# Fitting a minibinder to a TetR-like helical surface

How do you cover a strip of oily side chains while accommodating the charges along its edges? That is the problem posed by this site on a tetracyclin repressor-like C-terminal domain-containing protein from Denitratisoma oestradiolicum. The binder has 63 residues and faces it with two helices. All structures and effects here are predicted, and none is measured.

Target sequence: MGSLELDLEQLLESLVQVMEKSPLALVLAALGKEQICDKSLATKLDPIFNERRRPLIEVLRRATLRRELPDDIDIGFAADIVIGPIINRLFFTGISVSQEDRKKFIRGALYGIHALNKPSAPDTKIFV

Starting binder: SEEAIRYDKFMFELLEEIEEYLEETDFEEINNPYSFWSAEQIRSFREIGKEYWEKKLEKERNS

The predicted pose of the binder on its target:
């Protein structure tokens, strides 16, 4: 039952490779900036940006069908946990993402996703 | 401004580099169900971007 980890590795490898072998990261950053003040551009980009998450969403959804993830998780939030550290490296820190890094990020994301689905700690009131 | 024209030309050139990447990349590699970005999505970014920066460059040239 390593299908989810393998699927995620393939997705992240493809993302990192296209971002490292082409100027796509710079183009996406620039389009992201320009669309803030240009509604016509934002309207054209919106369907493509929404579709970019679809392969990741489908991988996660299939994993719930295989019971590798709970069927009541917030799949969109889980997707954000998976992709966030990669985006941070590609756009903000510039630190490269090795295959070993991808494995660590995937493992950490899956642990975090499962932890979010666990019940809260029992009956500790938060004083306000 | 001259800086704005230089930047917009640079962006236009980057969009051409994306097309070169798409032409050189194995078709099966870009069009599998585990690609984070499909070739169609990347081409759409390129086409939208080229239209956007081409218009900016035309306005800048005519000012």
């Amino acid at each position: 039952m390593g299908s989810l980890e393998l699927d995620l590795e393939q997705l992240l490898e493809s993302l990192v490779q296209v971002m490292e072998k082409s100027p796509l990261a710079l183009v996406l950053a620039a389009l992201g900036k320009e669309q803030i003040c240009d509604k016509s551009l934002a309207t054209k980009l919106d369907p493509i940006f929404n579709e970019r998450r679809r392969p990741l969403i489908e991988v996660l959804r299939r994993a719930t069908l295989r019971r590798e993830l709970p069927d009541d998780i917030d799949i969109g939030f889980a997707a954000d946990i998976v992709i966030g550290p990669i985006i941070n490296r590609l756009f903000f820190t510039g630190i490269s993402v090795s295959q070993e890094d991808r494995k660590k990020f995937i493992r950490g994301a899956l642990y975090g996703i499962h932890a979010l689905n666990k019940p809260s700690a029992p009956d500790t009131k938060i004083f306000v | 401004s001259e800086e704005a024209i230089r930047y917009d030309k640079f962006m236009f050139e980057l969009l051409e580099e994306i097309e070169e990447y798409l032409e050189e990349t194995d078709f099966e590699e870009i069009n599998n169900p585990y690609s984070f970005w499909s070739a169609e999505q990347i081409r759409s970014f390129r086409e939208i971007g080229k239209e956007y920066w081409e218009k900016k460059l035309e306005k800048e040239r005519n000012s």

Each variant is made from, and compared with, the best design so far. Residues belong to the binder unless marked as the target's.

## Y21L

Problem: Is the predicted effect of Y21L on affinity positive, negative, or null?

Solution: Negative. In helix 1, Y21 rests against target V18, K21 and S22. Leucine reaches only the serine, suggesting that the ring's span matters.

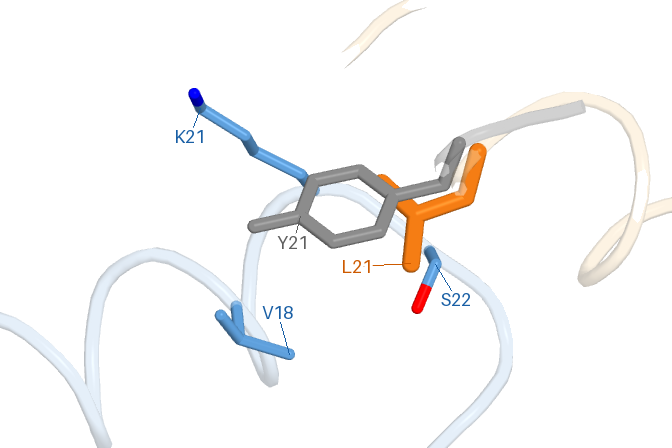
Y21L, with the old side chain gray, the new one orange, and target V18, K21 and S22 blue. The close-ups each come from a single predicted structure, whose polar contacts are dashed; the text follows the consensus of the predictions, so the two can differ.

## M11I+F36Y

Problem: Does M11I+F36Y make predicted binding better or worse?

Solution: Better, and both carry forward. I11 keeps target A30 but loses target V27. In helix 2, Y36 retains the backbone hydrogen bond to target S14 and loses target R52. These contacts don't explain the gain.

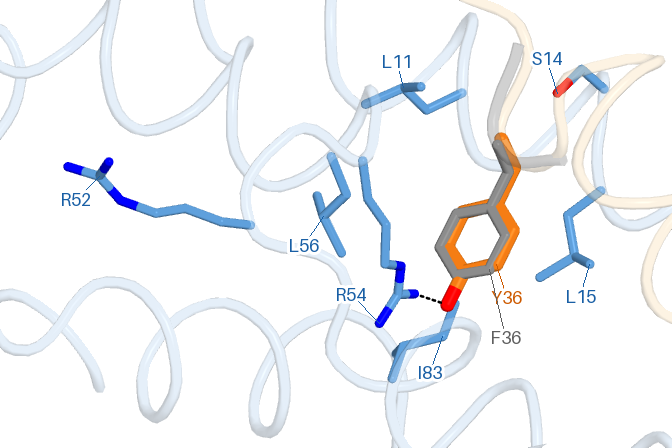
F36Y with target S14, L15, R52, L56 and I83.

## S44N+Y52L

Problem: Any binding benefit from S44N+Y52L?

Solution: None. It's a large predicted liability, with no reliable placement of the binder. Previously, S44 touches target I48 and Y52 hydrogen-bonds to target E34. Leucine cannot make that bond, though either substitution could be responsible.

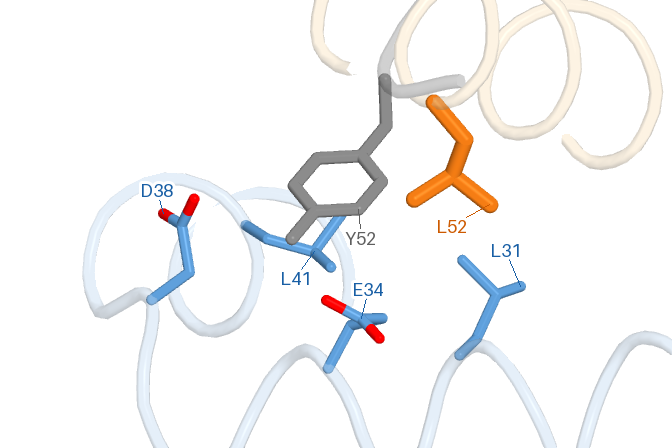
Y52L overlaid on the earlier pose, with target E34, D38 and L41.

## F10Y+L14A+I18M

Problem: Would F10Y+L14A+I18M bind any differently?

Solution: Yes, far more weakly in the prediction. Y10 leans more on target L26, while A14 and M18 keep their partners around target P23. Alanine's small size or methionine's flexibility may loosen the fit.

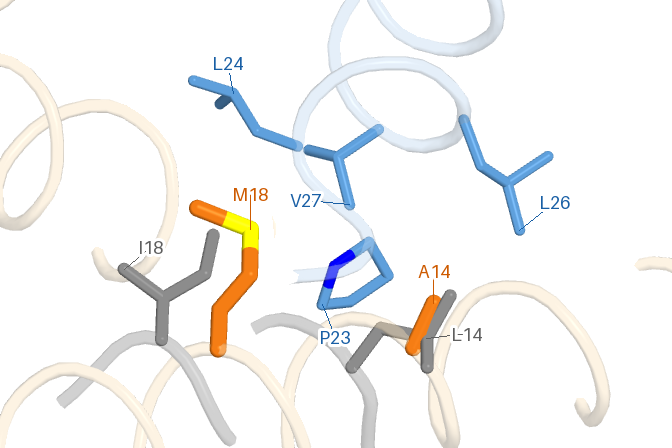
I18M and L14A with target P23, L24, L26 and V27.

## I18Q+P33L

Problem: Is the modelled effect of I18Q+P33L positive, negative, or null?

Solution: Strongly negative, and the docking becomes uncertain. Glutamine brings a polar amide where I18 meets hydrophobic target P23, L24 and V27. Replacing P33, which grazes target P55, may also slacken the loop.

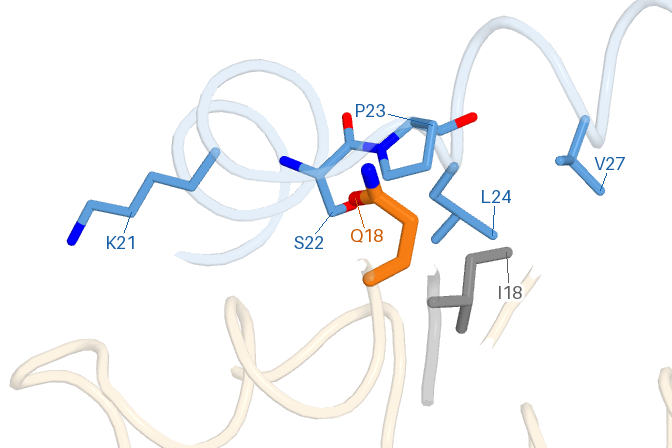
I18Q overlaid on the earlier pose, with target P23, L24 and V27.

## L15Y+I18W

Problem: Does L15Y+I18W leave expected binding better or worse?

Solution: Much worse. Both rings keep their predecessors' partners, but Y21 loses target V18 and E51 loses its salt bridge to target K44. Extra bulk around target V27 may disturb the wider fit.

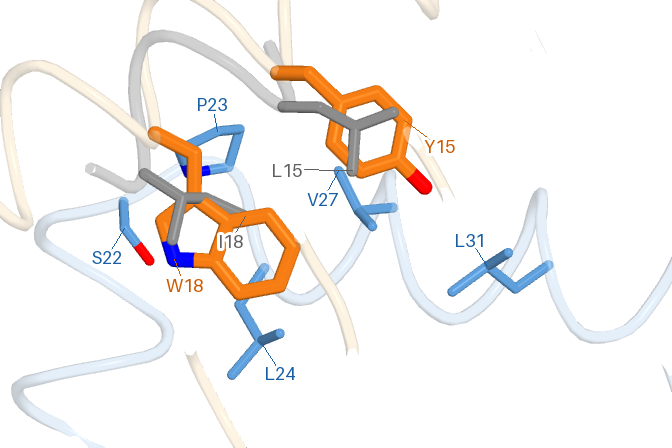
I18W and L15Y with target P23, L24 and V27.

## F45K

Problem: Does F45K bring any binding benefit?

Solution: No, a severe predicted loss, with no dependable bound arrangement. F45, in helix 2, nestles among target L28, L45, I48 and F49. Burying lysine's charge there is probably costly.

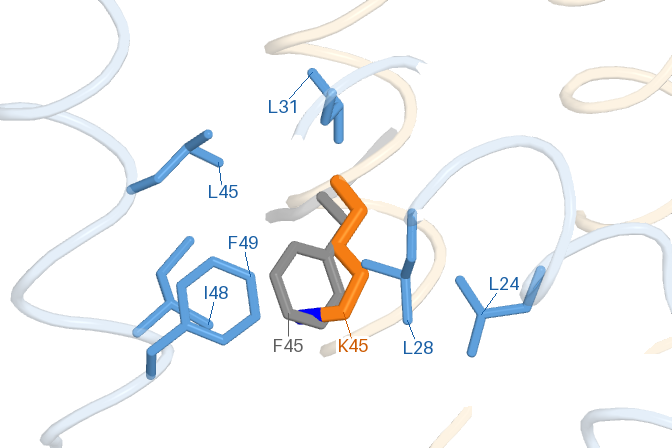
F45K overlaid on the earlier pose, with target L28, L45, I48 and F49.

## S38A

Problem: Would S38A change how the binder holds the target?

Solution: Yes, it is predicted to bind more strongly, and A38 stays. In helix 2, serine has no lasting partner, whereas alanine meets target S14 and V18, plausibly because its methyl suits the valine. Loop residue N32 also gains hydrogen bonds to target E13 and the target Q10 backbone, while Y36 loses target S14, L15 and I83.

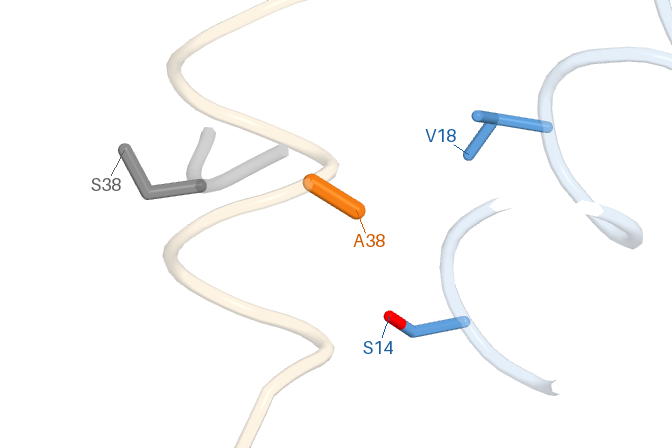
S38A with target S14 and V18.

## I18V+S44D+W53F

Problem: Is the computed effect of I18V+S44D+W53F positive, negative, or null?

Solution: Negative. V18 no longer reaches target V27, and F53 gives up target A30 and L31, while D44 still touches target I48. Reduced hydrophobic coverage is a likely cause.

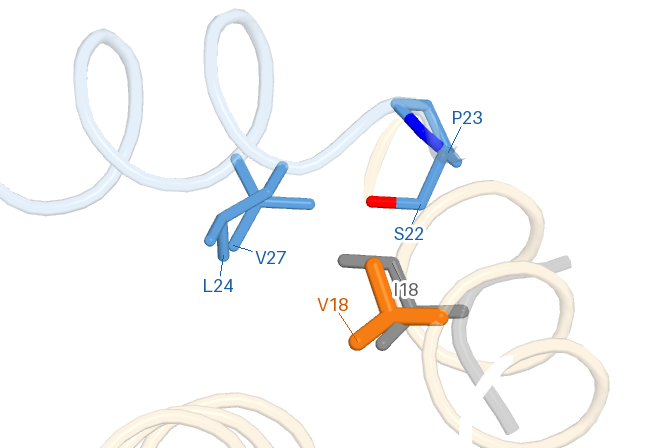
I18V with target P23, L24 and V27.

## F27Y+I48L+Y52R

Problem: Is predicted binding better or worse with F27Y+I48L+Y52R?

Solution: Far worse, and the complex is poorly defined. Beforehand, loop residue F27 brushes target V18, I48 lies against target K44, L45 and I48, and Y52 covers target E34, D38 and L41. Arginine might suit those acids yet pack poorly, but its effect isn't isolated.

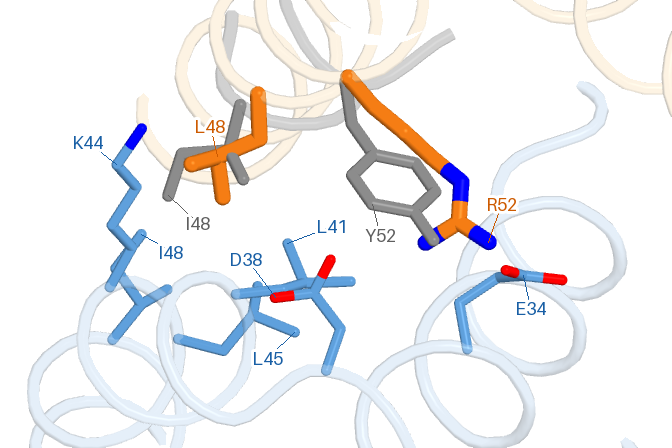
Y52R and I48L overlaid on the earlier pose, with target E34, L41, K44 and L45.

## L15N

Problem: Any gain in binding from L15N?

Solution: None. The predicted penalty is large. Asparagine lets go of target V27 and the binder shifts, with I11, L14 and I18 also losing contacts. In this design, leucine appears to help seat helix 1.

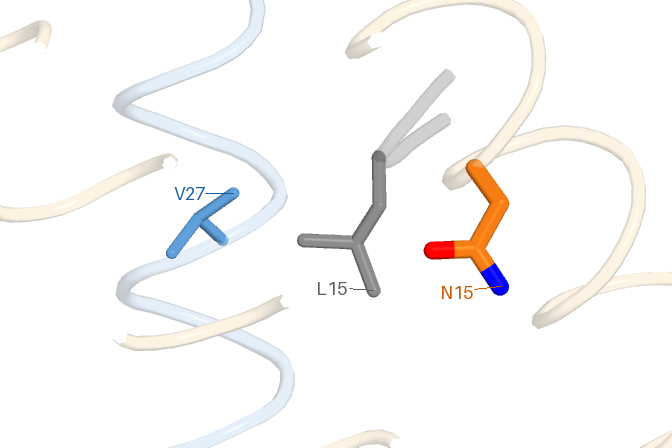
L15N with target V27.

## E17D+Y21K+F27W

Problem: Would E17D+Y21K+F27W bind any differently?

Solution: Yes, much more weakly, as modelled. D17 keeps target P23 and W27 settles against target V18, but K21 retains only target S22. Losing the tyrosine ring probably contributes.

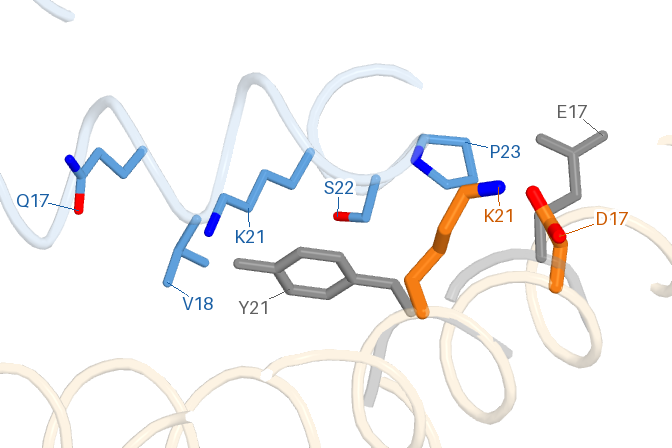
Y21K and E17D with target V18, K21, S22 and P23.

## L14Y

Problem: Is L14Y positive, negative, or null for predicted affinity?

Solution: Sharply negative. Tyrosine keeps target P23 and L26 but loses target V27, and Y21, W37 and A38 also shed contacts. The ring may be too bulky for leucine's place.

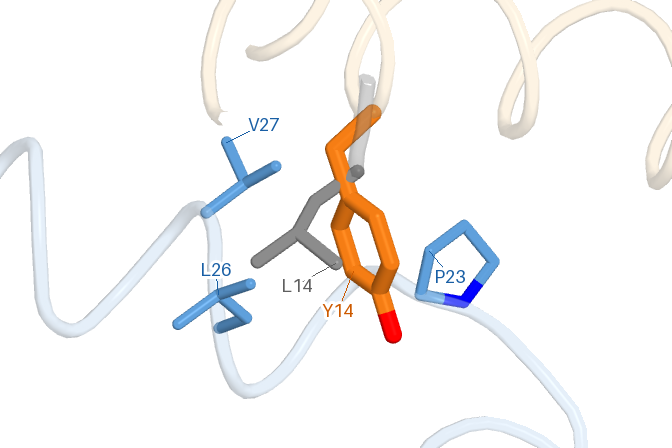
L14Y with target P23, L26 and V27.

## Q41L+I42A+S44D

Problem: Does Q41L+I42A+S44D leave computed binding better or worse?

Solution: Better, so these helix 2 substitutions carry forward. Q41 only skims target I48, E51 and R52, whereas L41 presses against the arginine, perhaps along its hydrocarbon stem. A42 eases off target L24, and D44 keeps target I48. No single substitution can take the credit.

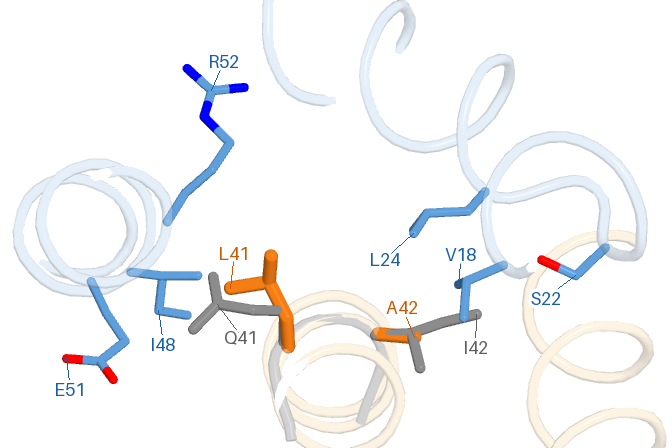
Q41L and I42A with target L24, I48, E51 and R52.

## Y21L in the updated design

Problem: Any binding benefit from Y21L now?

Solution: None. It is again a predicted liability. Leucine touches target K21 and S22 this time but still misses target V18, the loss common to both Y21L variants so far.

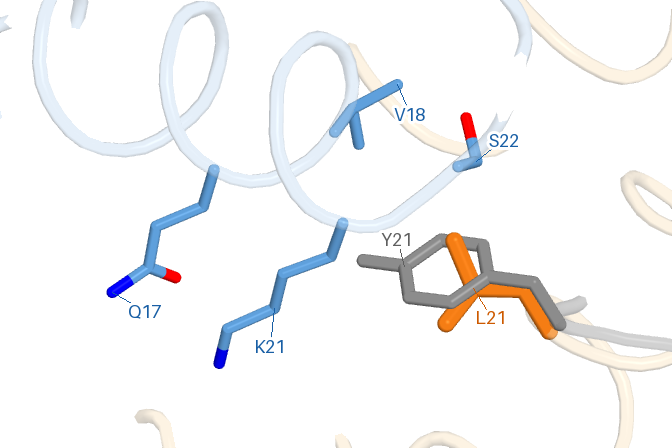
Y21L with target Q17, V18, K21 and S22.

## L15N+W53F

Problem: Would L15N+W53F bind any differently?

Solution: No, predicted binding is essentially unchanged, and the pair is not kept. F53 loses target A30, but N15 now holds on to target V27. The earlier L15N penalty therefore seems to depend on the surrounding sequence.

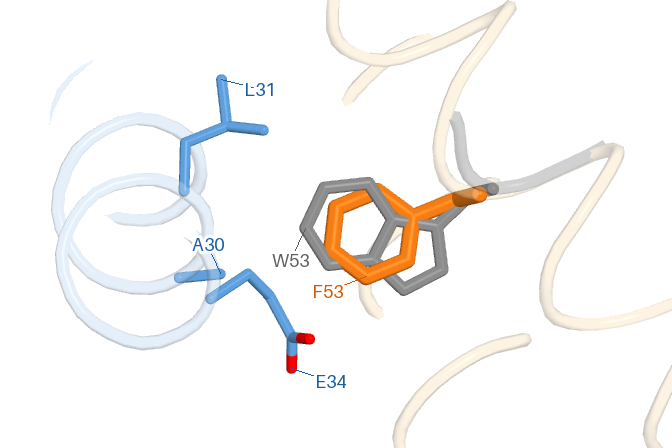
W53F with target A30, L31 and E34.

## E19K+Y21L+K55R

Problem: Is the expected effect of E19K+Y21L+K55R positive, negative, or null?

Solution: Heavily negative, with no trustworthy binding position. Neither E19 nor K55 has a consistent target partner, so the contacts don't explain why this fares worse than Y21L alone.

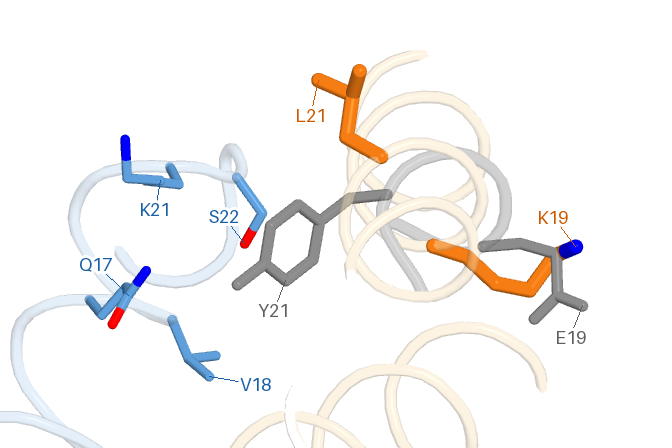
Y21L and E19K overlaid on the earlier pose, with target V18, K21 and S22.

## The resulting design

The best design overall carries M11I+F36Y+S38A+Q41L+I42A+S44D. It is predicted to bind far better than the start, through a confidently modelled interface.

Final sequence: SEEAIRYDKFIFELLEEIEEYLEETDFEEINNPYSYWAAELARDFREIGKEYWEKKLEKERNS

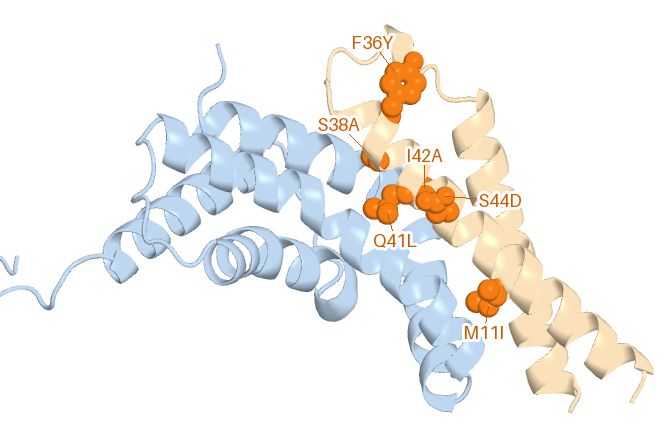
The final complex, with the target pale blue, the binder pale orange and the substituted side chains as orange spheres.

## What this target wants

The predictions favor a closely fitted hydrophobic center. On helix 1, that means medium-sized aliphatic side chains at L14 and I18, against target P23 to V27, and a Y21 ring that reaches target V18. Leucine is the safer choice at position 15. On helix 2, they favor F45 in its oily pocket and a small A38, with W37 and W53 covering more surface. L41, A42 and D44 are supported as a group.

Around the edge, the favored design pairs N32 with target Q10 and E13, Y34 with target R62, E51 with target K44, and Y52 and K56 with target E34.

The predictions argue against lysine at 45, tyrosine at 14 and leucine at 21. Every variant replacing I18 or Y52 also fares worse, though always alongside other substitutions, so keeping both is the cautious choice.